The surface this binder covers is built mostly from β-strands, with an exposed strand edge, a hydrophobic patch beside it, and a tryptophan on a neighbouring loop. It belongs to an NfeD-like C-terminal domain-containing protein, and the binder is a miniprotein of 63 residues.

Target sequence: MGACILMAFYKRKPQEVEAHVFNGSSTGVGQVTKWMETGVWKDSEIHTRDIRNMDVNGTQAFPGDYIVKVGDRFRAMSPQDFSDLYEPVTDEDRLPGDYKAKNVMMGDKVEMWGKEYLVKGVKVSGDDTILELDDGSNVQIRGETAVKVTEVRA

Starting binder: EMEFVYRGRRARVSVRRLGKDLFAFKVEWRDRNGNPRTDFLIRYGEDNARRMLYRMIKRLLSQ

This is the structural model for those sequences.
Amino acid sequence: MGACILMAFYKRKPQEVEAHVFNGSSTGVGQVTKWMETGVWKDSEIHTRDIRNMDVNGTQAFPGDYIVKVGDRFRAMSPQDFSDLYEPVTDEDRLPGDYKAKNVMMGDKVEMWGKEYLVKGVKVSGDDTILELDDGSNVQIRGETAVKVTEVRA
Amino acid sequence: EMEFVYRGRRARVSVRRLGKDLFAFKVEWRDRNGNPRTDFLIRYGEDNARRMLYRMIKRLLSQ
């Protein structure tokens, strides 16, 4: 009776992570450490004395493991565990919202002047992106300027 | 809302300010077959935006 208040269903929070595979070589250690140093990863310690592994925050990463950034910290993860939990972020994971015009794709729907248009093509002209719409109209816009995508491509 | 005439052809332009220095133009015109057309231009800088708008209208009404 009393233990029933301690039981509940839990679900994992959705999460995007950066990760880098470790190939088990001295060069691979260098690539991973350089990648880790491109941010403010000051809580992580790395040692490179064994070509079969490297130490990440007191844990060992073996060849084939992924080094995963979760928040401000790095952790080693086996290839199987990584593949069970993560997949590459792809265009299939895009959600409706504001996008730089250069990041709009054929098949997206955009809103212009209160009307929704299907993007049939995307061209680049210098710093401009040209969105070719399904009614034959075009949008000439700087690539860095935001456009409202109301529906991402299927 | 503005109207432009170039080489005897007309274009109607609607303007919206999207930000401090960001302007959007909707250009409504007719092609040589008489079909209605719409094109959009979005540009930073009022003087730059106006210059680019005139270039676009001349191009559209020349084709």

The binder's fourth strand pairs with the target's edge, F40 making backbone hydrogen bonds to target N138 and Q140, and I42 to Q140. The F40 ring lies among target M112, W113, Y117, L133 and V139. Binder S14, R16, A24 and K26 gather around target W113, while binder R43 forms a salt bridge with target D128.

All structures here, and all verdicts on whether a change helps, hurts or leaves binding alone, are computed rather than measured. Each candidate is made from the best design so far, called the template, and compared with it. Changes always refer to binder residues.

The first candidate carries K58→R, and predicted binding stays about the same. Position 58 lies on the helix, where neither lysine nor arginine keeps a steady contact with the target. The starting design remains the template.

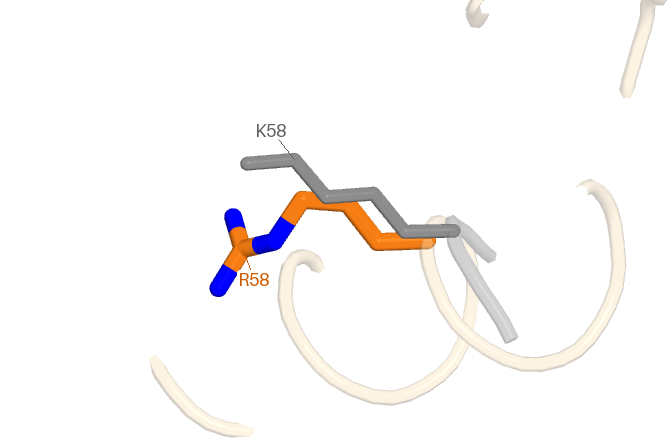
K58→R, with the old side chain gray and the new one orange; target residues, blue in these close-ups, are too distant to be drawn here. Dashes in these pictures mark polar contacts in a single prediction; the text goes by what most predictions agree on, which may be fewer bonds.

With R59→F, predicted binding is essentially unchanged. This helix arginine only grazes target Q140, and phenylalanine has no lasting contact. A close approach between the positive charges of binder R43 and target R142 also disappears, without evident benefit, and the change is not kept.

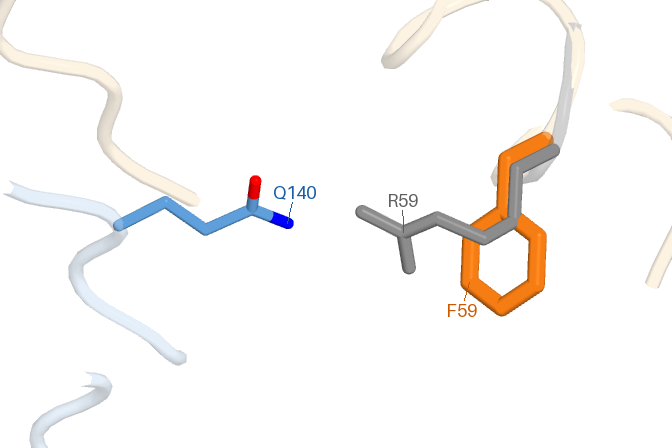
R59→F, shown with target Q140.

Combining L22→S, T38→Y, F40→N and R43→H makes predicted binding much weaker. In the template, L22 rests against target T145, T38 brushes S137 and N138, F40 fills the hydrophobic patch, and R43 pairs with D128. The candidate cannot be placed reliably on the target, so its contacts are unknown. A small polar asparagine seems a poor substitute for the ring, but any of the four changes may contribute.

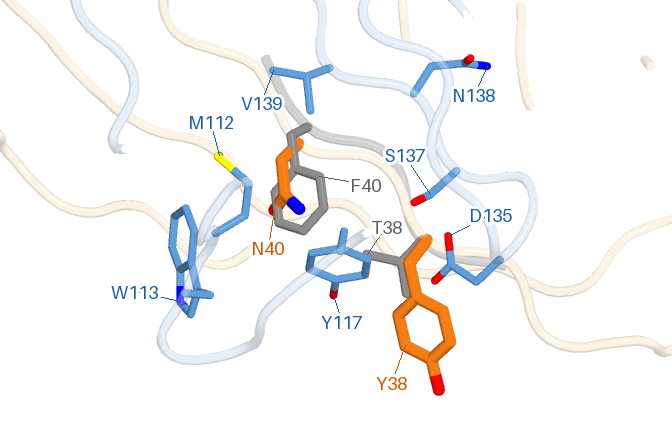
F40→N and T38→Y laid onto the template's pose, with target residues including M112, W113, Y117 and N138.

Predicted binding is weaker for E3→I, F4→L, I42→V and R43→Y together. Positions 3 and 4 have no steady target contact in the template, whereas I42 lies against target I141 and R43 meets D128 and R142. Tyrosine cannot form the salt bridge, which is a possible cause, though the binding geometry is uncertain and the changes are not separated.

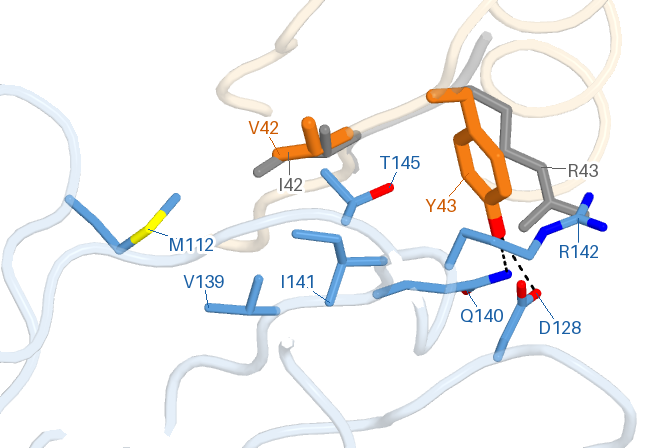
I42→V and R43→Y near target D128, Q140, I141 and R142.

F40→I, on its own, gives much weaker predicted binding. Phenylalanine reaches across the target's patch from M112 and W113 to L133 and V139, and with isoleucine no dependable arrangement emerges. Since both residues are hydrophobic, the site probably needs the reach and flat shape of the ring as well.

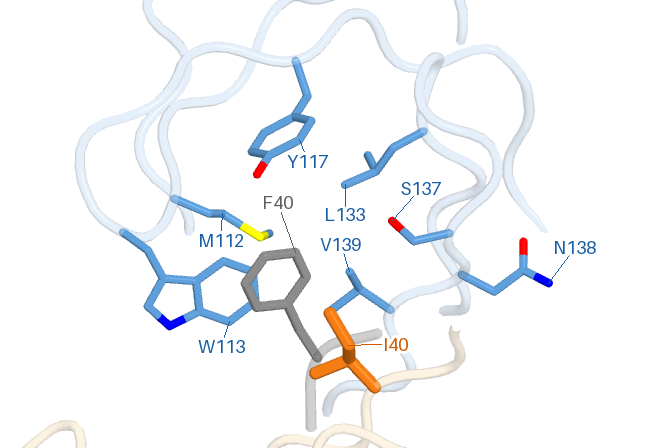
F40→I among target M112, W113, Y117, L133 and V139.

The next candidate brings together R16→K, L22→F, F40→R and R59→L, and its predicted binding is far weaker. The changes involve residues that meet target W113, T145, the hydrophobic patch and, lightly, Q140, and the new contacts are unresolved. Putting a charge into the nonpolar site of F40 is a likely cost, although this candidate does not isolate it.

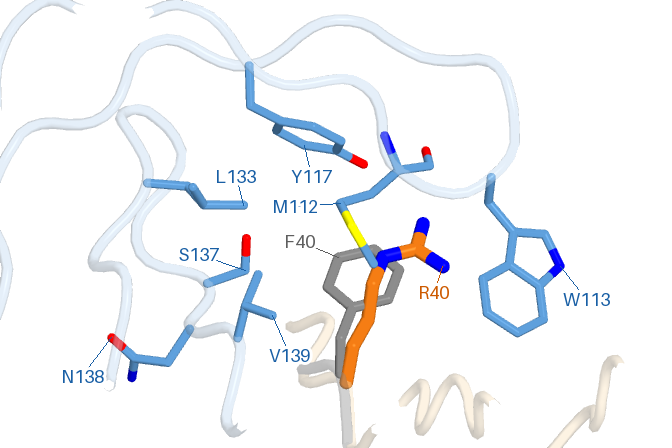
F40→R laid onto the template's pose, with target M112, W113, Y117, L133 and V139.

After F25→I, predicted binding is weaker. F25, on the third strand, makes only glancing contact with target W113, yet the candidate has no trustworthy placement. The contacts do not explain this; perhaps the ring supports the binder's own fold.

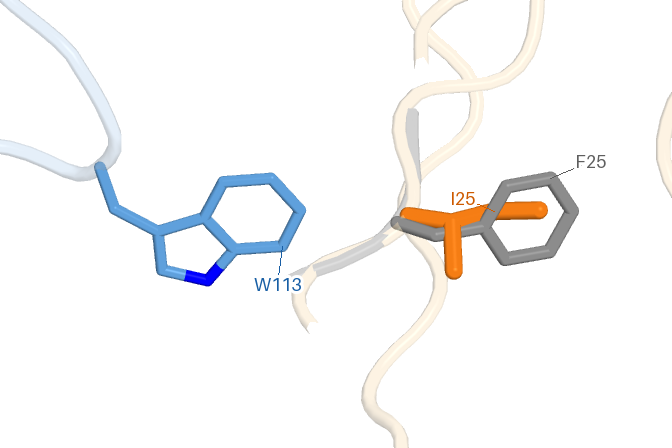
F25→I laid onto the template's pose, beside target W113.

S14→R, R16→T, F40→Y and R43→I together leave predicted binding much weaker. They alter two neighbours of target W113, add a hydroxyl to the ring in the hydrophobic patch, and remove the charge that pairs with target D128. With no reliable model of the complex, the loss cannot be assigned to tyrosine or any other single residue.

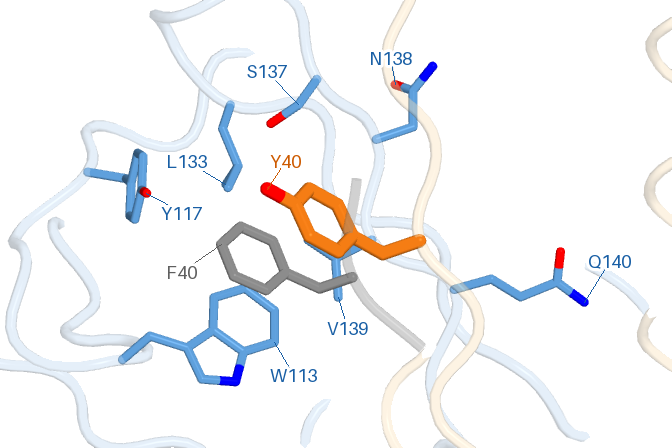
F40→Y with target W113, Y117, L133 and V139.

For Y44→D, predicted binding is much stronger. On the fourth strand, tyrosine skims target T145, while aspartate lightly touches target R142. Such slight contacts hardly explain so large a gain. One inference is that a negative charge suits a place where binder R43 and target R142 bring positive charges together, even though D44 shows no salt bridge. This candidate becomes the template.

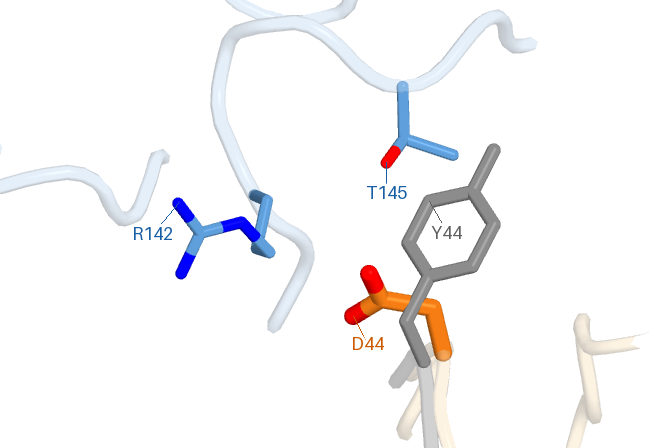
Y44→D with target R142 and T145.

Changing L41→T makes predicted binding far weaker. Leucine lies against target Q140, between the binder residues that hydrogen-bond to that glutamine's backbone. Where the threonine version sits is uncertain, but its shorter, more polar side chain may give the paired strands too little support.

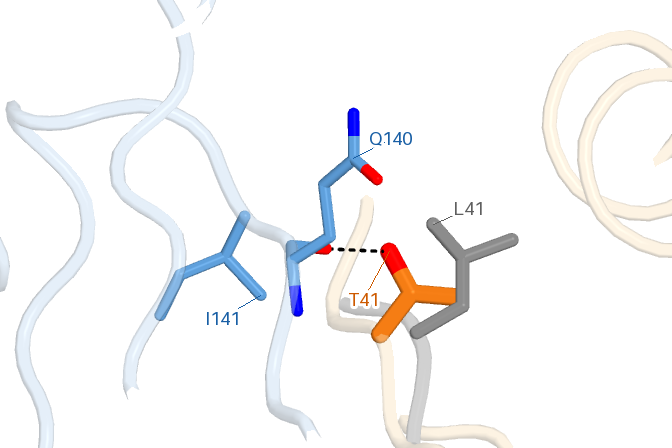
L41→T beside target Q140 and I141.

A candidate with K20→R, F25→V, I42→V and D44→P shows much weaker predicted binding. Position 20 stays clear of the target, and positions 25 and 44 keep their faint contacts. V42 loses touch with target M112, binder D39 loses a hydrogen bond to the backbone of target N138, and F40 no longer reaches target L133. Proline removes both a negative charge and a backbone NH from the strand, which could matter, as could losing the F25 ring again.

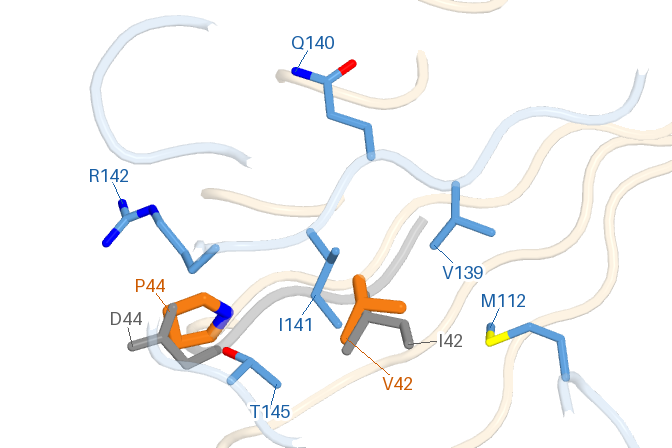
I42→V and D44→P with target M112, I141, R142 and T145.

When I42→V is made alone, predicted binding holds about level. Valine gives up the contact with target M112 but keeps the backbone bond to Q140 and the packing against I141. The extra carbon seems dispensable, which points to the other changes in the previous candidate. The template retains isoleucine.

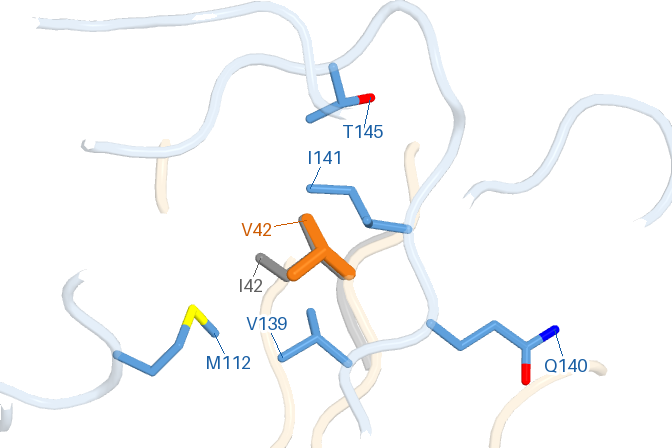
I42→V with target M112, Q140 and I141.

Predicted binding becomes much weaker with L18→E, K20→R, I42→V and D44→Y. Positions 18 and 20 have no steady target contact before or after, and V42 behaves as it does alone. Position 44 returns to tyrosine, trading a light touch on target R142 for one on T145. Because this reverses a large gain, losing aspartate is the likeliest cause.

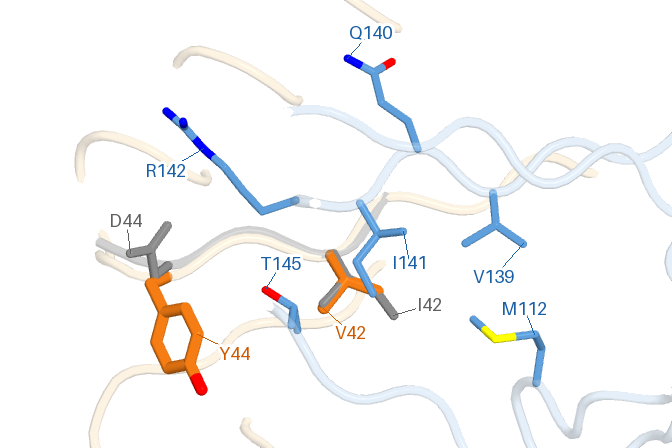
I42→V and D44→Y with target M112, I141, R142 and T145.

A24→S yields stronger predicted binding. Alanine on the third strand already sits against target W113, and serine preserves that contact while adding a hydrogen bond to it. Tryptophan is largely nonpolar but can also hydrogen-bond, and a small hydroxyl apparently takes advantage of this without crowding it. S24 joins D44 in the template.

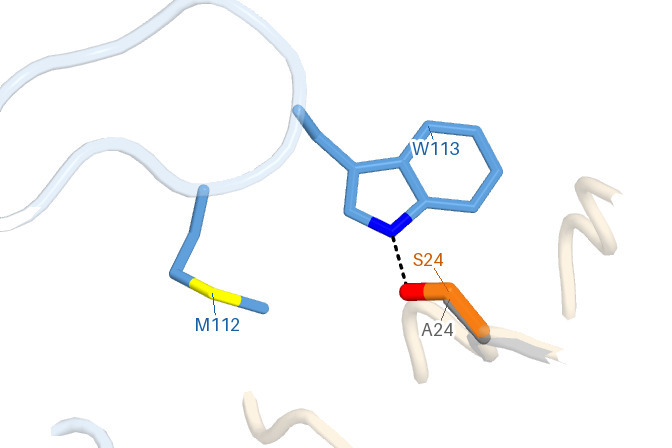
A24→S with target M112 and W113.

With D47→R, there is no clear shift in predicted binding. Neither residue at this helix position keeps contact with the target, which probably explains why even a charge reversal is tolerated. The template keeps D47.

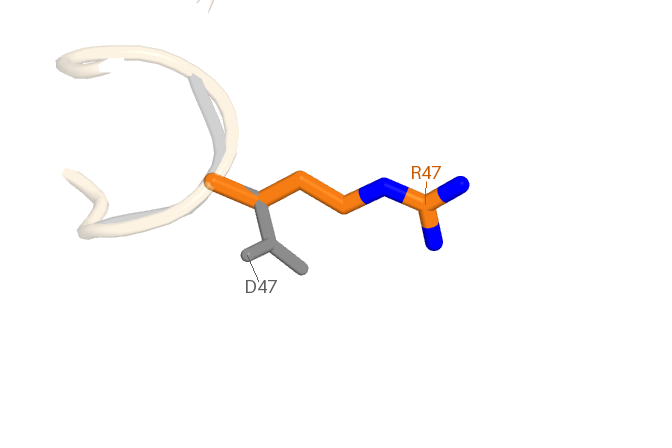
D47→R, with the old binder laid onto the new pose and no target residue near enough to draw.

I42→V, now in the template containing S24, leaves predicted binding about where it is. Once more the contact with target M112 goes while those with Q140 and I141 persist. Either β-branched residue appears to serve, and isoleucine stays.

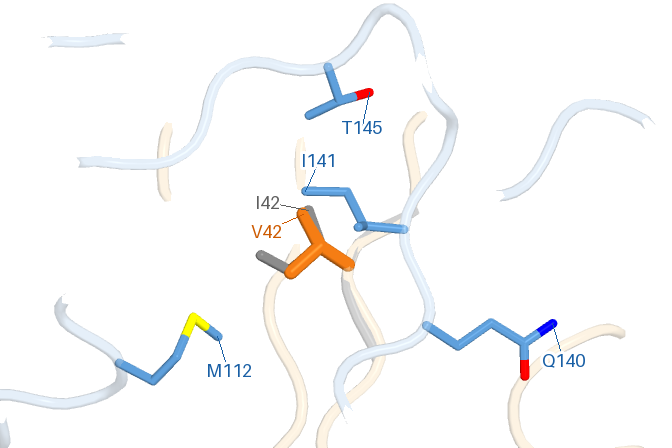
I42→V with target M112, Q140, I141 and T145.

Together, S14→V, F40→I, L41→Q and R43→K give much weaker predicted binding. The original residues meet target W113, the hydrophobic patch, Q140 and D128 respectively, and their replacements cannot be located with confidence. F40→I is damaging alone in the starting design and may be enough here, so little can be concluded about the other three.

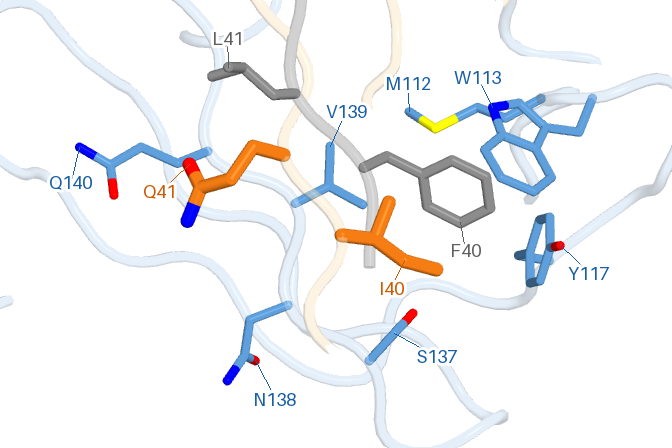
F40→I and L41→Q with target M112, W113, Y117, V139 and Q140.

For E1→S, F4→L, V5→P and S14→F, predicted binding is stronger. Positions 1, 4 and 5 have no steady target contact in either form, while position 14 lies against target W113 in both. Phenylalanine offers tryptophan a broader nonpolar face than serine does, a plausible source of the gain, but no candidate tests it alone. All four changes enter the template.

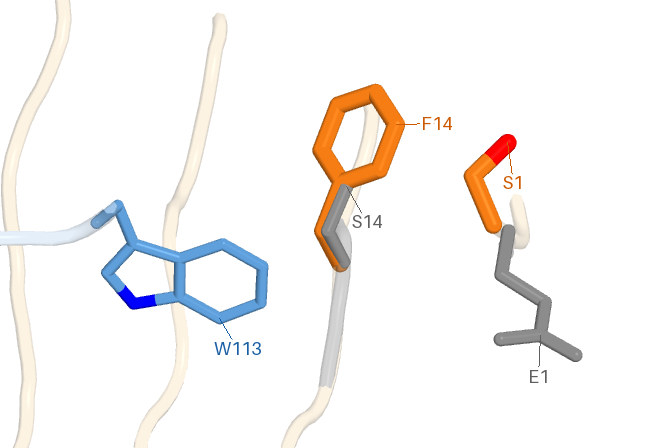
S14→F and E1→S, shown with target W113.

D39→T results in weaker predicted binding. Aspartate hydrogen-bonds to the backbone of target N138, which threonine merely brushes. Binder T38 exchanges its bond to target S137 for a backbone pairing with N138, and F40 loses contact with S137. The new bond apparently fails to make up for those losses, and D39 is retained.

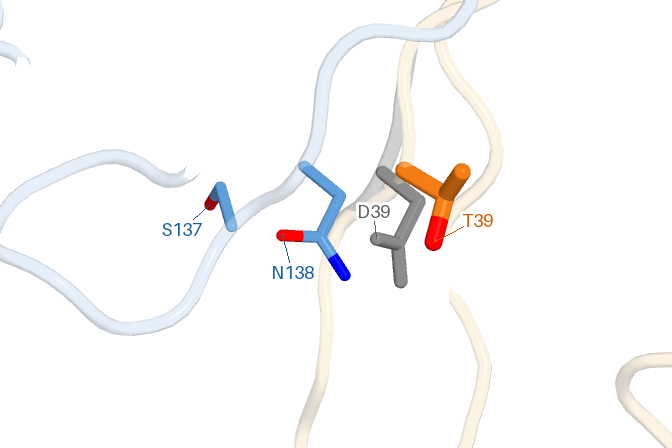
D39→T with target S137 and N138.

The best design overall therefore carries E1→S, F4→L, V5→P, S14→F, A24→S and Y44→D. Its predicted binding is much stronger than that of the starting design, and its interface is modelled with confidence.

Final binder: SMELPYRGRRARVFVRRLGKDLFSFKVEWRDRNGNPRTDFLIRDGEDNARRMLYRMIKRLLSQ

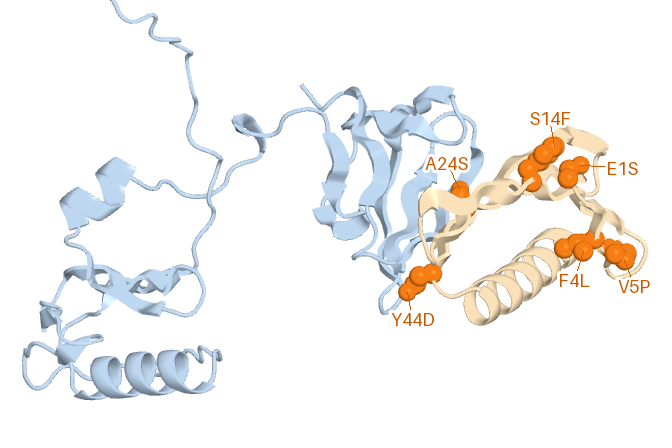
The whole final complex, with the target pale blue, the binder pale orange, and side chains that differ from the start as orange spheres.

Against this target, the predictions favor a binder strand paired with the edge running from target S137 to Q140. On that strand they favor phenylalanine at 40 for the hydrophobic patch, aspartate at 39 for the backbone of target N138, leucine at 41 against target Q140, and isoleucine or valine at 42 against target I141. Aspartate is strongly preferred to tyrosine at 44, near target R142. Arginine at 43 supplies the salt bridge to target D128 and seems worth keeping, although it is only ever replaced alongside other changes.

Around target W113, the predictions favor a small hydrogen-bonding serine at binder position 24 and possibly an aromatic ring at 14, with R16 and K26 completing the enclosure. The substitutions tested alone at helix positions 47, 58 and 59 make little difference. What the predictions discourage is giving up the phenylalanine at 40 or 25, placing threonine at 39 or 41, or removing the negative charge at 44.